Researcher: The target is an HU family DNA-binding protein from Bacteroidales.

Target sequence: MQVVIMPLRETTMKHKDLVAVLSEKTGMKAQQIESMIDDTVATMAKVLEGNDTIMISGFGSFDLRKKDGRISYNPTTKQRIMTAPKLVCGFKPSDILKDSIQKDYNE

Starting binder: SNAEVLAFIIYVGALLFFLKVAKRMDEEDKEETKEAIRLQLRYLKQYAKKQGDEDFEEVYELVKEYADEVIEELD

Predicted structure:
């Protein structure tokens, strides 16, 4: 399936500026950084097919979770409504970041 | 270092992935995705601060501007 467009990516100065700053800081070519971004998009798409996780060291991890179906009550129709299960993206921050934020809160 | 920059590169990829998949979601799920991005940005800001290098705070601000555009595209 042809993916569409990513108009934000191709037309926005912010994307190119961001890639340029990252290139300058790492010494990597902008083309290499764009390739790494594309690889991340592809890897997240693969996670939909399996139970894999994308981890960013020191920051956190992404996975895809099944959001359970729900039964709720519609008082107008007096019927229970079942919401179908669906896949959503979950994020878990690293323990170090959670502890850092909790420390700030407790002070 | 390269590990810290890699985190920002990976997160930009994640934002593009969220844009791609969330455009097809209903409004409730789009709102959940926008809120998840906002929460992620709060942690990314803290991640940038923990590096102790002001250049990473500059990178964070650029990523936040990029994320705000992704959120607008989901409206």
């Amino acid at each position: 399936m042809q993916v569409v467009i990513m108009p934000l990516r191709e037309t926005t100065m912010k994307h190119k500026d961001l890639v340029a700053v990252l290139s300058e800081k790492t010494g990597m070519k902008a083309q290499q950084i764009e390739s790494m971004i594309d690889d991340t998009v592809a890897t997240m798409a693969k996670v939909l097919e399996g139970n894999d996780t994308i981890m960013i060291s020191g920051f956190g991890s992404f996975d895809l979770r099944k959001k359970d179906g729900r039964i709720s009550y519609n008082p107008t129709t007096k019927q229970r409504i079942m919401t179908a299960p669906k896949l959503v993206c979950g994020f878990k921050p690293s323990d170090i970041l959670k502890d850092s934020i909790q420390k700030d809160y407790n002070e | 270092s390269n590990a810290e920059v890699l985190a920002f590169i990976i997160y930009v990829g994640a934002l593009l992935f969220f844009l791609k998949v969330a455009k097809r979601m209903d409004e409730e799920d789009k709102e959940e995705t926008k809120e998840a991005i906002r929460l992620q940005l709060r942690y990314l800001k803290q991640y940038a601060k923990k590096q102790g290098d002001e250049d990473f705070e500059e990178v964070y601000e650029l990523v936040k501007e990029y994320a705000d555009e992704v959120i607008e595209e989901l409206d």

Modeller: All structures and binding outcomes here are computed, not measured.

Researcher: Before I put F18G, Q40M and Y47F on the order sheet, do they hurt binding?

Modeller: Yes, predicted binding suffers badly, and no reliable pose emerges. Binder Phe18 in helix 1 and Gln40 in helix 2 both meet target Phe62, while binder Tyr47 meets target Phe59. Glycine removes a whole ring, a plausible cost, but the replacements can't be judged separately.

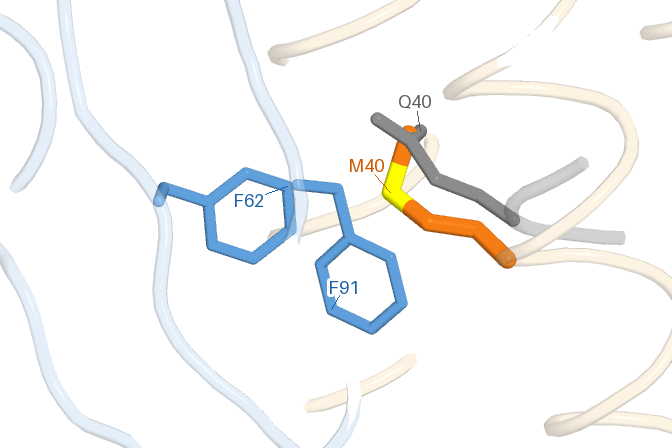
Q40M, with the old side chain gray, the new one orange and target Phe62 and Phe91 blue. Only one of the repeated predictions is pictured each time, with dashes for its possible hydrogen bonds; the text goes by what most predictions agree on, which may be fewer bonds.

Researcher: Would the G13A mutant outcompete the incumbent, our starting design?

Modeller: No, it is predicted to lose heavily. Binder Gly13 in helix 1 grazes target Ile37, Thr40 and Val41. A methyl might crowd this particular arrangement, but without a dependable pose that is a guess.

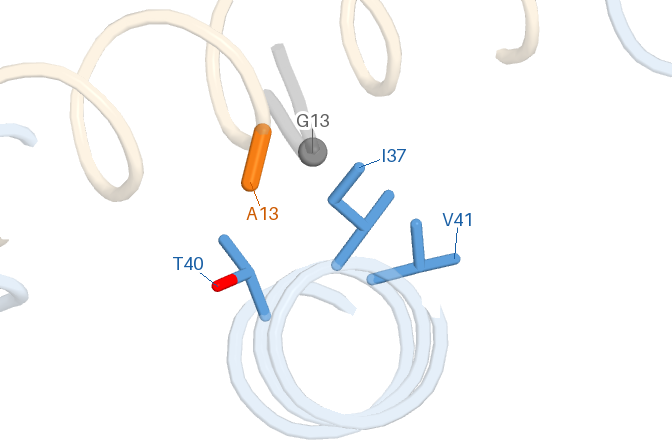
G13A laid onto the earlier pose, beside target Ile37, Thr40 and Val41.

Researcher: What would you anticipate from N2H, Y11M and E69D?

Modeller: A decline in predicted binding. In helix 3, the shorter Asp69 keeps the salt bridge to target Lys14 but loses contact with target Leu8 and Thr12. In helix 1, Met11 trades target Phe62 for Phe59, and His2 finds no lasting partner. Reduced reach may contribute.

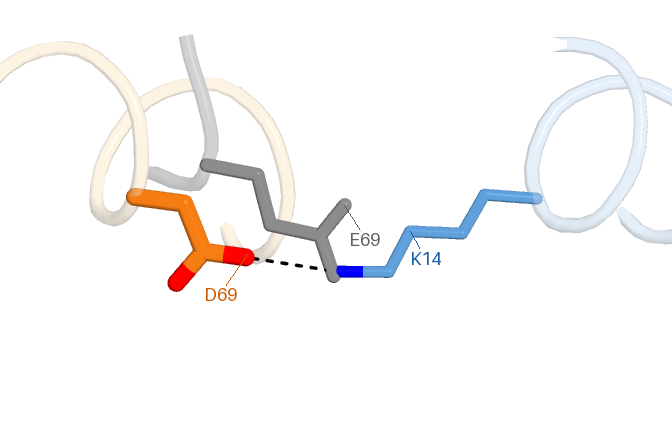
E69D near target Lys14, with the old binder laid onto the new pose.

Researcher: Before I order G13A, V21Q and Y43F together, do they hurt?

Modeller: No, they are predicted to help, and this mutant becomes the incumbent. The pose shifts, with binder Ala13 nestling against target Ile37 and Thr40. Binder Gln21 in helix 1 hydrogen-bonds to the backbone of target Val4, where valine had no regular partner. In helix 2, Phe43 keeps target Leu97 and moves from around Phe91 toward Gly58 and Phe59. Since G13A alone fared badly, its effect apparently depends on the accompanying replacements.

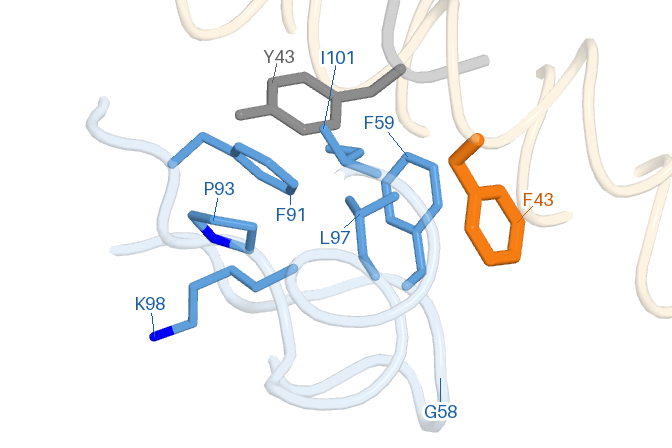
Y43F among target Gly58, Phe59, Phe91 and Leu97.

Researcher: Would V12S, A13W and E58L outcompete that incumbent?

Modeller: No, expect a large loss. Binder Trp13 keeps target Ile37 but loses Thr40, Ser12 drops a faint contact with target Leu18, and Leu58 in helix 3 still meets target Val21. Tryptophan may be too bulky, as neighbouring binder Ala14 also leaves target Met44.

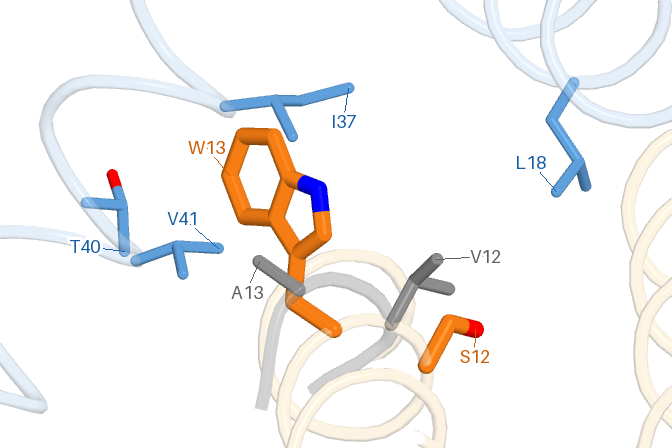
A13W and V12S near target Leu18, Ile37 and Thr40.

Researcher: What do you anticipate for I9L, L16D and Q21N in helix 1?

Modeller: A steep predicted decline. Binder Leu9 adds target Ile33 and Ile37 to its contacts, but Asp16 swaps nonpolar contact with target Leu8 for a hydrogen bond to His15. Binder Asn21, one carbon shorter, loses the bond to target Val4. Those losses plausibly outweigh the gain.

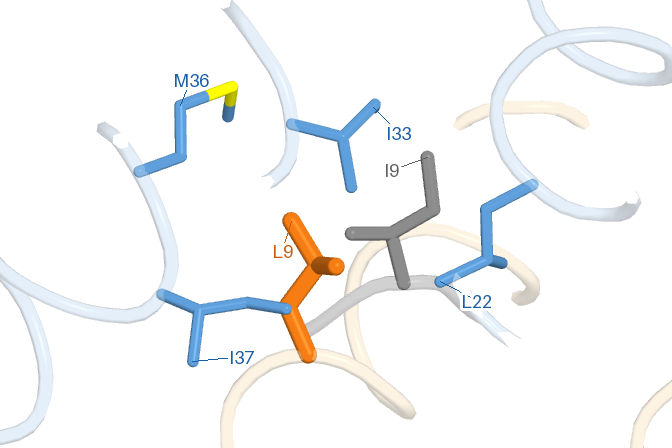
I9L among target Leu22, Ile33, Met36 and Ile37.

Researcher: If Y11A goes on the order sheet, does binding suffer?

Modeller: Yes, severely in the prediction, which leaves the pose uncertain. Binder Tyr11 lies against target Ile56 and Phe59. This is the only replacement, so a methyl probably cannot cover that hydrophobic patch as the ring does.

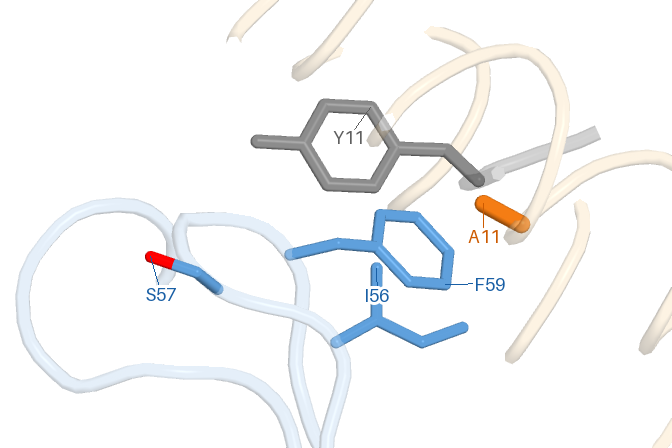
Y11A beside target Ile56, Ser57 and Phe59.

Researcher: Would L62F beat the incumbent?

Modeller: No, it is predicted to fall far behind, with no trustworthy placement. Binder Leu62 in helix 3 rests against Asp17 and Leu18 on a target helix. A rigid, larger ring may not fit there.

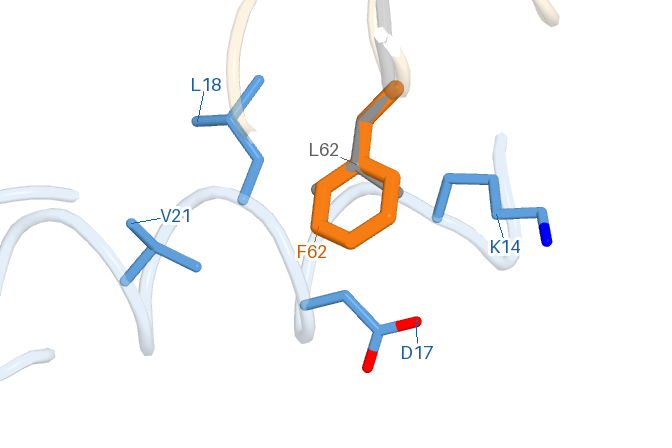
L62F laid onto the earlier pose, near target Asp17 and Leu18.

Researcher: What would Q40R, F43L and D55N do?

Modeller: Sharply lower predicted binding, leaving no reliable pose. Binder Gln40 sits among target Phe59, Phe62 and Phe91, an awkward place for a charge. Binder position 43 loses its ring beside target Phe59, and neutralising binder Asp55 in helix 3 forfeits a salt bridge to target Lys25. Any could matter.

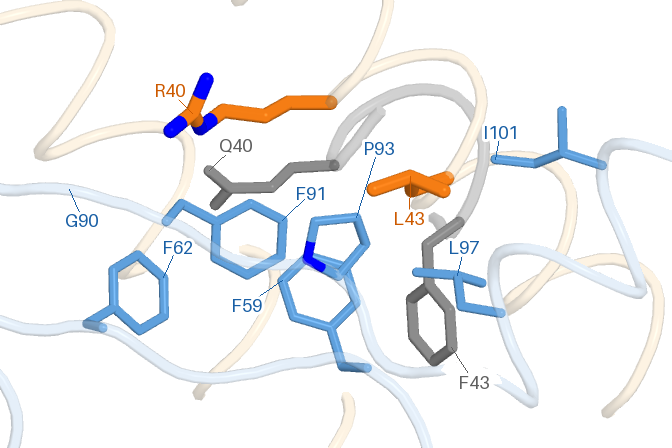
F43L and Q40R near target Phe59, Phe62, Phe91 and Leu97.

Researcher: Before I order E32I, Q40N and F43M, do they hurt?

Modeller: Yes, modelled binding drops greatly and the pose is unresolved. All lie in helix 2. Isoleucine cannot keep Glu32's salt bridge to target Arg65, while Asn40 and Met43 may fill the target's aromatic patch less well.

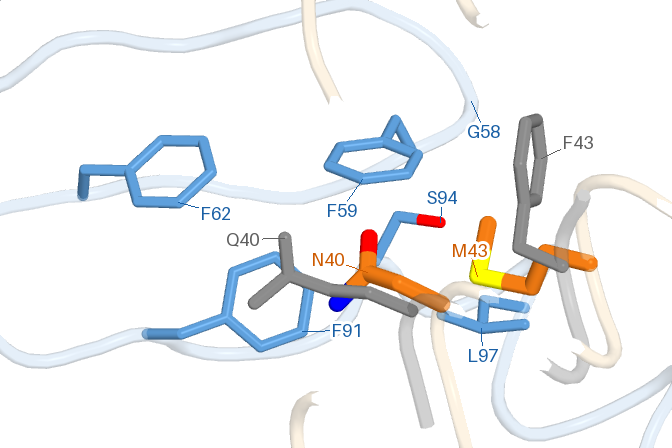
F43M and Q40N laid onto the earlier pose, near target Phe59, Phe62 and Phe91.

Researcher: Would E28D, Q40N and E65M outcompete the incumbent?

Modeller: No, they are predicted to lose by a wide margin, again without a credible pose. Binder Glu28 only brushes target Lys67 and Arg70, but Glu65 in helix 3 pairs with target Lys14, which methionine cannot do. Every mutant altering binder Gln40 has declined, though always with other replacements present.

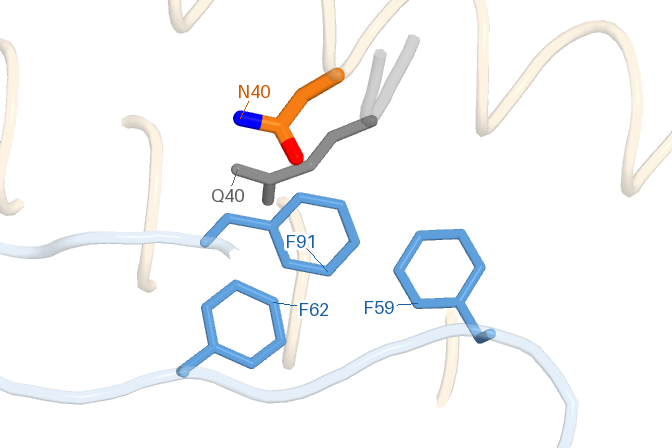
Q40N beside target Phe59, Phe62 and Phe91.

Researcher: What do you expect from Y11A, L16R and E28K?

Modeller: A large predicted decline. The pose moves, and binder Arg16 leaves target Leu8 and forms a salt bridge with Asp38. Binder Ala11 and Lys28 have no lasting partners. The new bridge apparently cannot offset losing Tyr11, which is costly even alone.

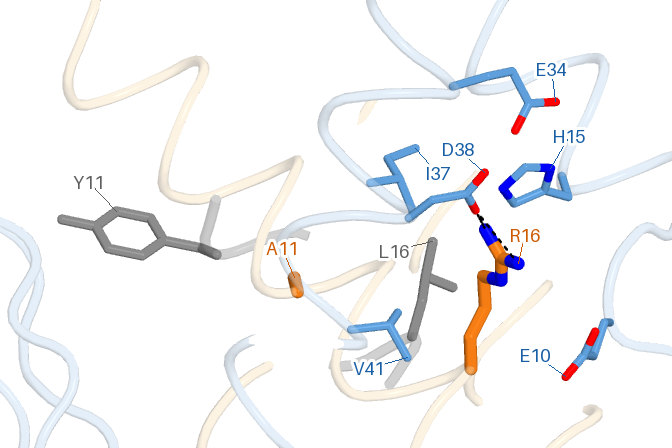
L16R and Y11A near target His15, Ile37 and Asp38, with the old binder laid onto the new pose.

Researcher: Is I10N safe for the order sheet, or does it hurt?

Modeller: It hurts predicted binding greatly. Binder Ile10 in helix 1 touches target Ile56, whereas asparagine hydrogen-bonds to target Thr40. Binder Phe17 also loses target Val3. The bond probably doesn't repay taking a polar amide out of water.

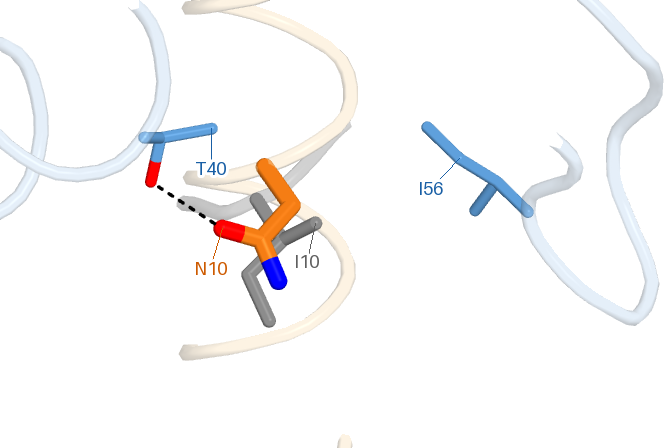
I10N beside target Thr40 and Ile56.

Researcher: Would F18Y outcompete the incumbent?

Modeller: Yes, it is predicted to win, and it carries forward. Binder Tyr18 keeps the ring against target Phe62, Cys89 and Phe91, though not Gly90. Elsewhere, binder Ala14 gains target Phe59 and binder Leu39 gains target Ile101. No new hydrogen bond explains the hydroxyl's benefit, so a subtly better fit is only an inference.

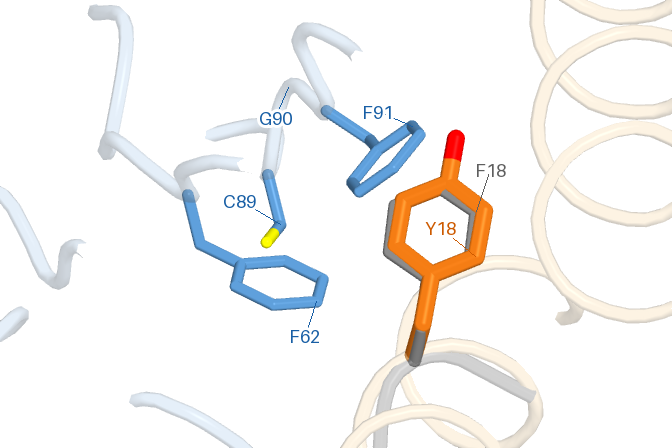
F18Y beside target Phe62, Cys89, Gly90 and Phe91.

Researcher: What would you anticipate from Y18A, M25E and F43P?

Modeller: A major predicted decline, with no dependable pose. Two interface rings disappear, and binder Met25, a loop residue against target Val88 and Cys89, becomes charged. Proline could also distort helix 2.

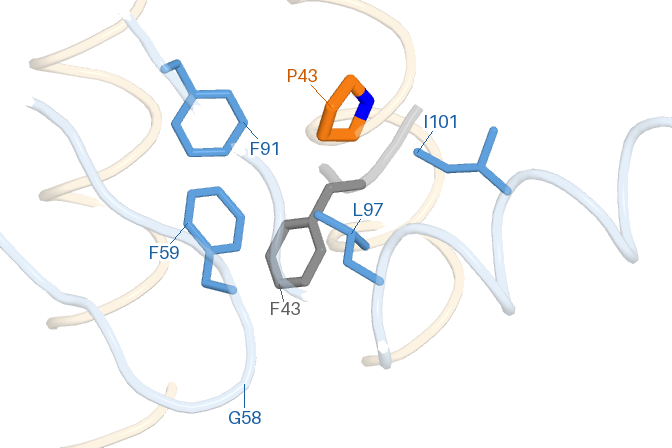
F43P near target Gly58, Phe59 and Leu97.

Researcher: Before I order E28I, F43L and F56Y, do they hurt?

Modeller: Yes, predicted binding suffers greatly. In this incumbent, binder Glu28 forms salt bridges with target Lys67 and Arg70, and isoleucine loses both. Binder Leu43 keeps target Phe59 and Leu97 but not Gly58, and Tyr56 in helix 3 only skims target Lys25. Lost charge pairing and looser packing may both contribute.

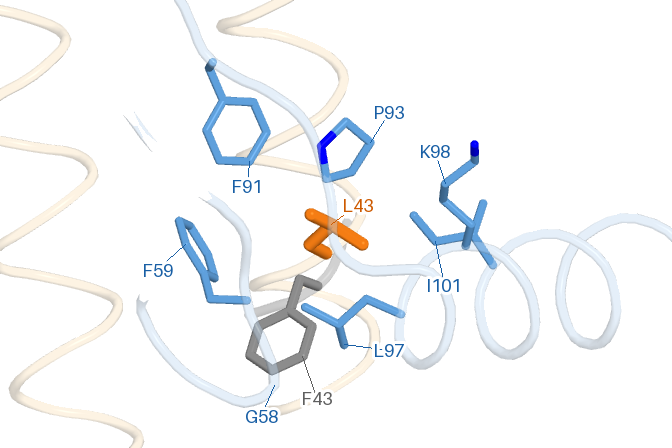
F43L near target Gly58, Phe59 and Leu97.

Researcher: Would E4P, K20E and L39Y beat the incumbent?

Modeller: Yes, the prediction favors them, and all three carry forward. In helix 2, Tyr39 keeps leucine's contacts with target Pro93 and Ile101 and adds Leu97 and Lys98. In helix 1, Glu20 retains target Met6 but loses Val4 and Ile5, while position 4 has no regular partner either way. The broader ring is a plausible contributor, but isn't isolated.

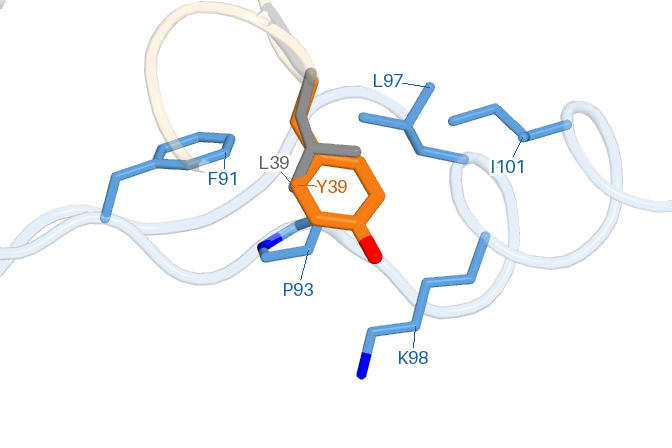
L39Y among target Pro93, Leu97, Lys98 and Ile101.

Researcher: What do you anticipate from I10V, F17M and D53Q?

Modeller: A large drop in predicted binding. Binder Met17 keeps target Val41 and Met44 and finds Ile5 and Phe62, but loses Val3, Ala45 and Leu48. Binder Gln53, in a loop, gives up the salt bridge to target Lys25, and position 10 makes only slight contact either way. The lost ring and charge are the likelier causes.

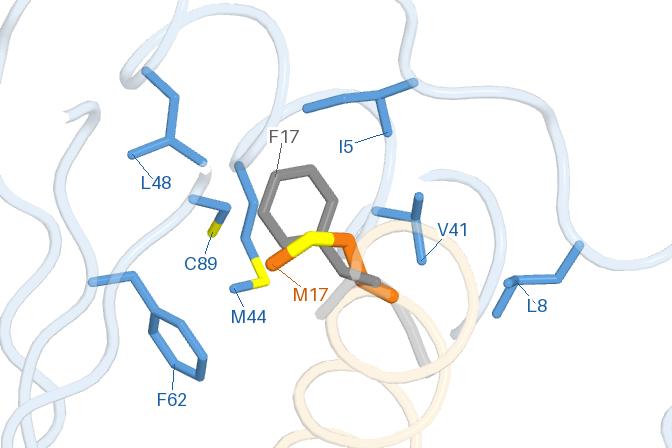
F17M among target Ile5, Val41, Met44, Leu48 and Phe62.

Researcher: Before I order R24N, Y39F and D55L, do they hurt?

Modeller: Yes, predicted binding declines. Binder Phe39 keeps all the tyrosine's partners, so its contacts don't explain this. Binder Asn24 in helix 1 loosens contact with target Val4. Binder Leu55 adds target Leu22 but removes a negative charge beside target Lys25, from which binder Asp53 and Phe56 slip away, possibly at a cost.

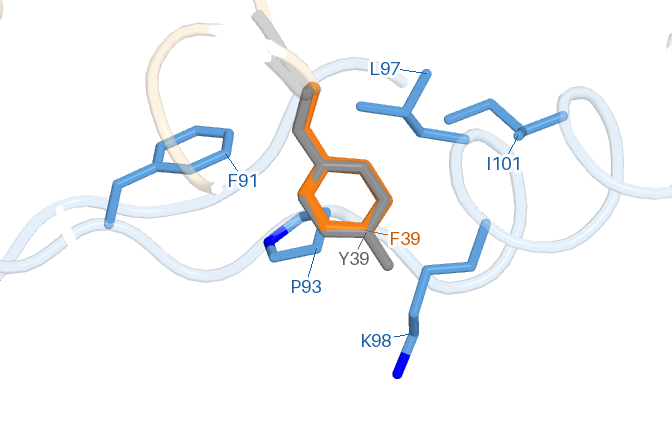
Y39F among target Pro93, Leu97, Lys98 and Ile101.

Researcher: Which design is best overall?

Modeller: The one combining E4P, G13A, F18Y, K20E, V21Q, L39Y and Y43F. It is predicted to bind far better than the start, with a confidently modelled interface.

Final binder: SNAPVLAFIIYVAALLFYLEQAKRMDEEDKEETKEAIRYQLRFLKQYAKKQGDEDFEEVYELVKEYADEVIEELD

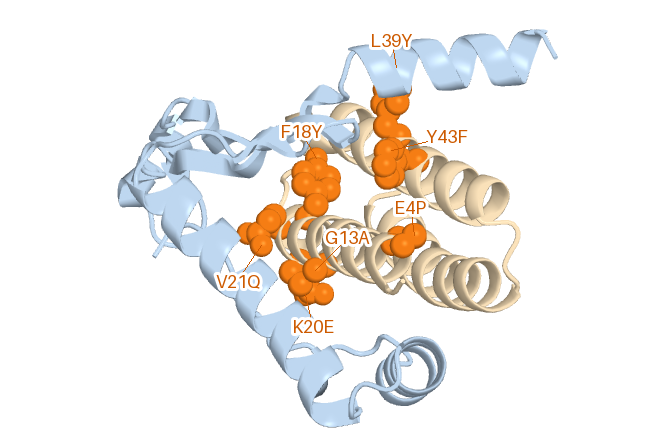
The whole final complex, with the target pale blue, the binder pale orange and side chains differing from the start as orange spheres.

Researcher: What does this target want from a binder?

Modeller: The predictions favor aromatic rings over its hydrophobic surface. Binder Tyr11 covers target Ile56 and Phe59, and binder Tyr18 covers target Phe62, Cys89 and Phe91; single replacements support both. With evidence only from combined replacements, they also favor binder Phe17 against target Met44 and Leu48, Phe43 against target Phe59 and Leu97, and an aromatic at 39 along target Pro93 to Ile101.

Fit appears to matter too: a small side chain at binder position 13, with alanine favored only in combination, a nonpolar one at 10 and leucine at 62. The best design uses Gln21 to reach the backbone of target Val4, and Gln40 among the target's phenylalanines. Its acidic Glu28, Glu32, Asp53 and Glu65 pair with target Arg70, Arg65, Lys25 and Lys14 respectively.

The predictions disfavor stripping the central rings, adding bulk at binder positions 13 or 62, trading nonpolar contacts for isolated polar ones, and removing acids that face the target's positive charges.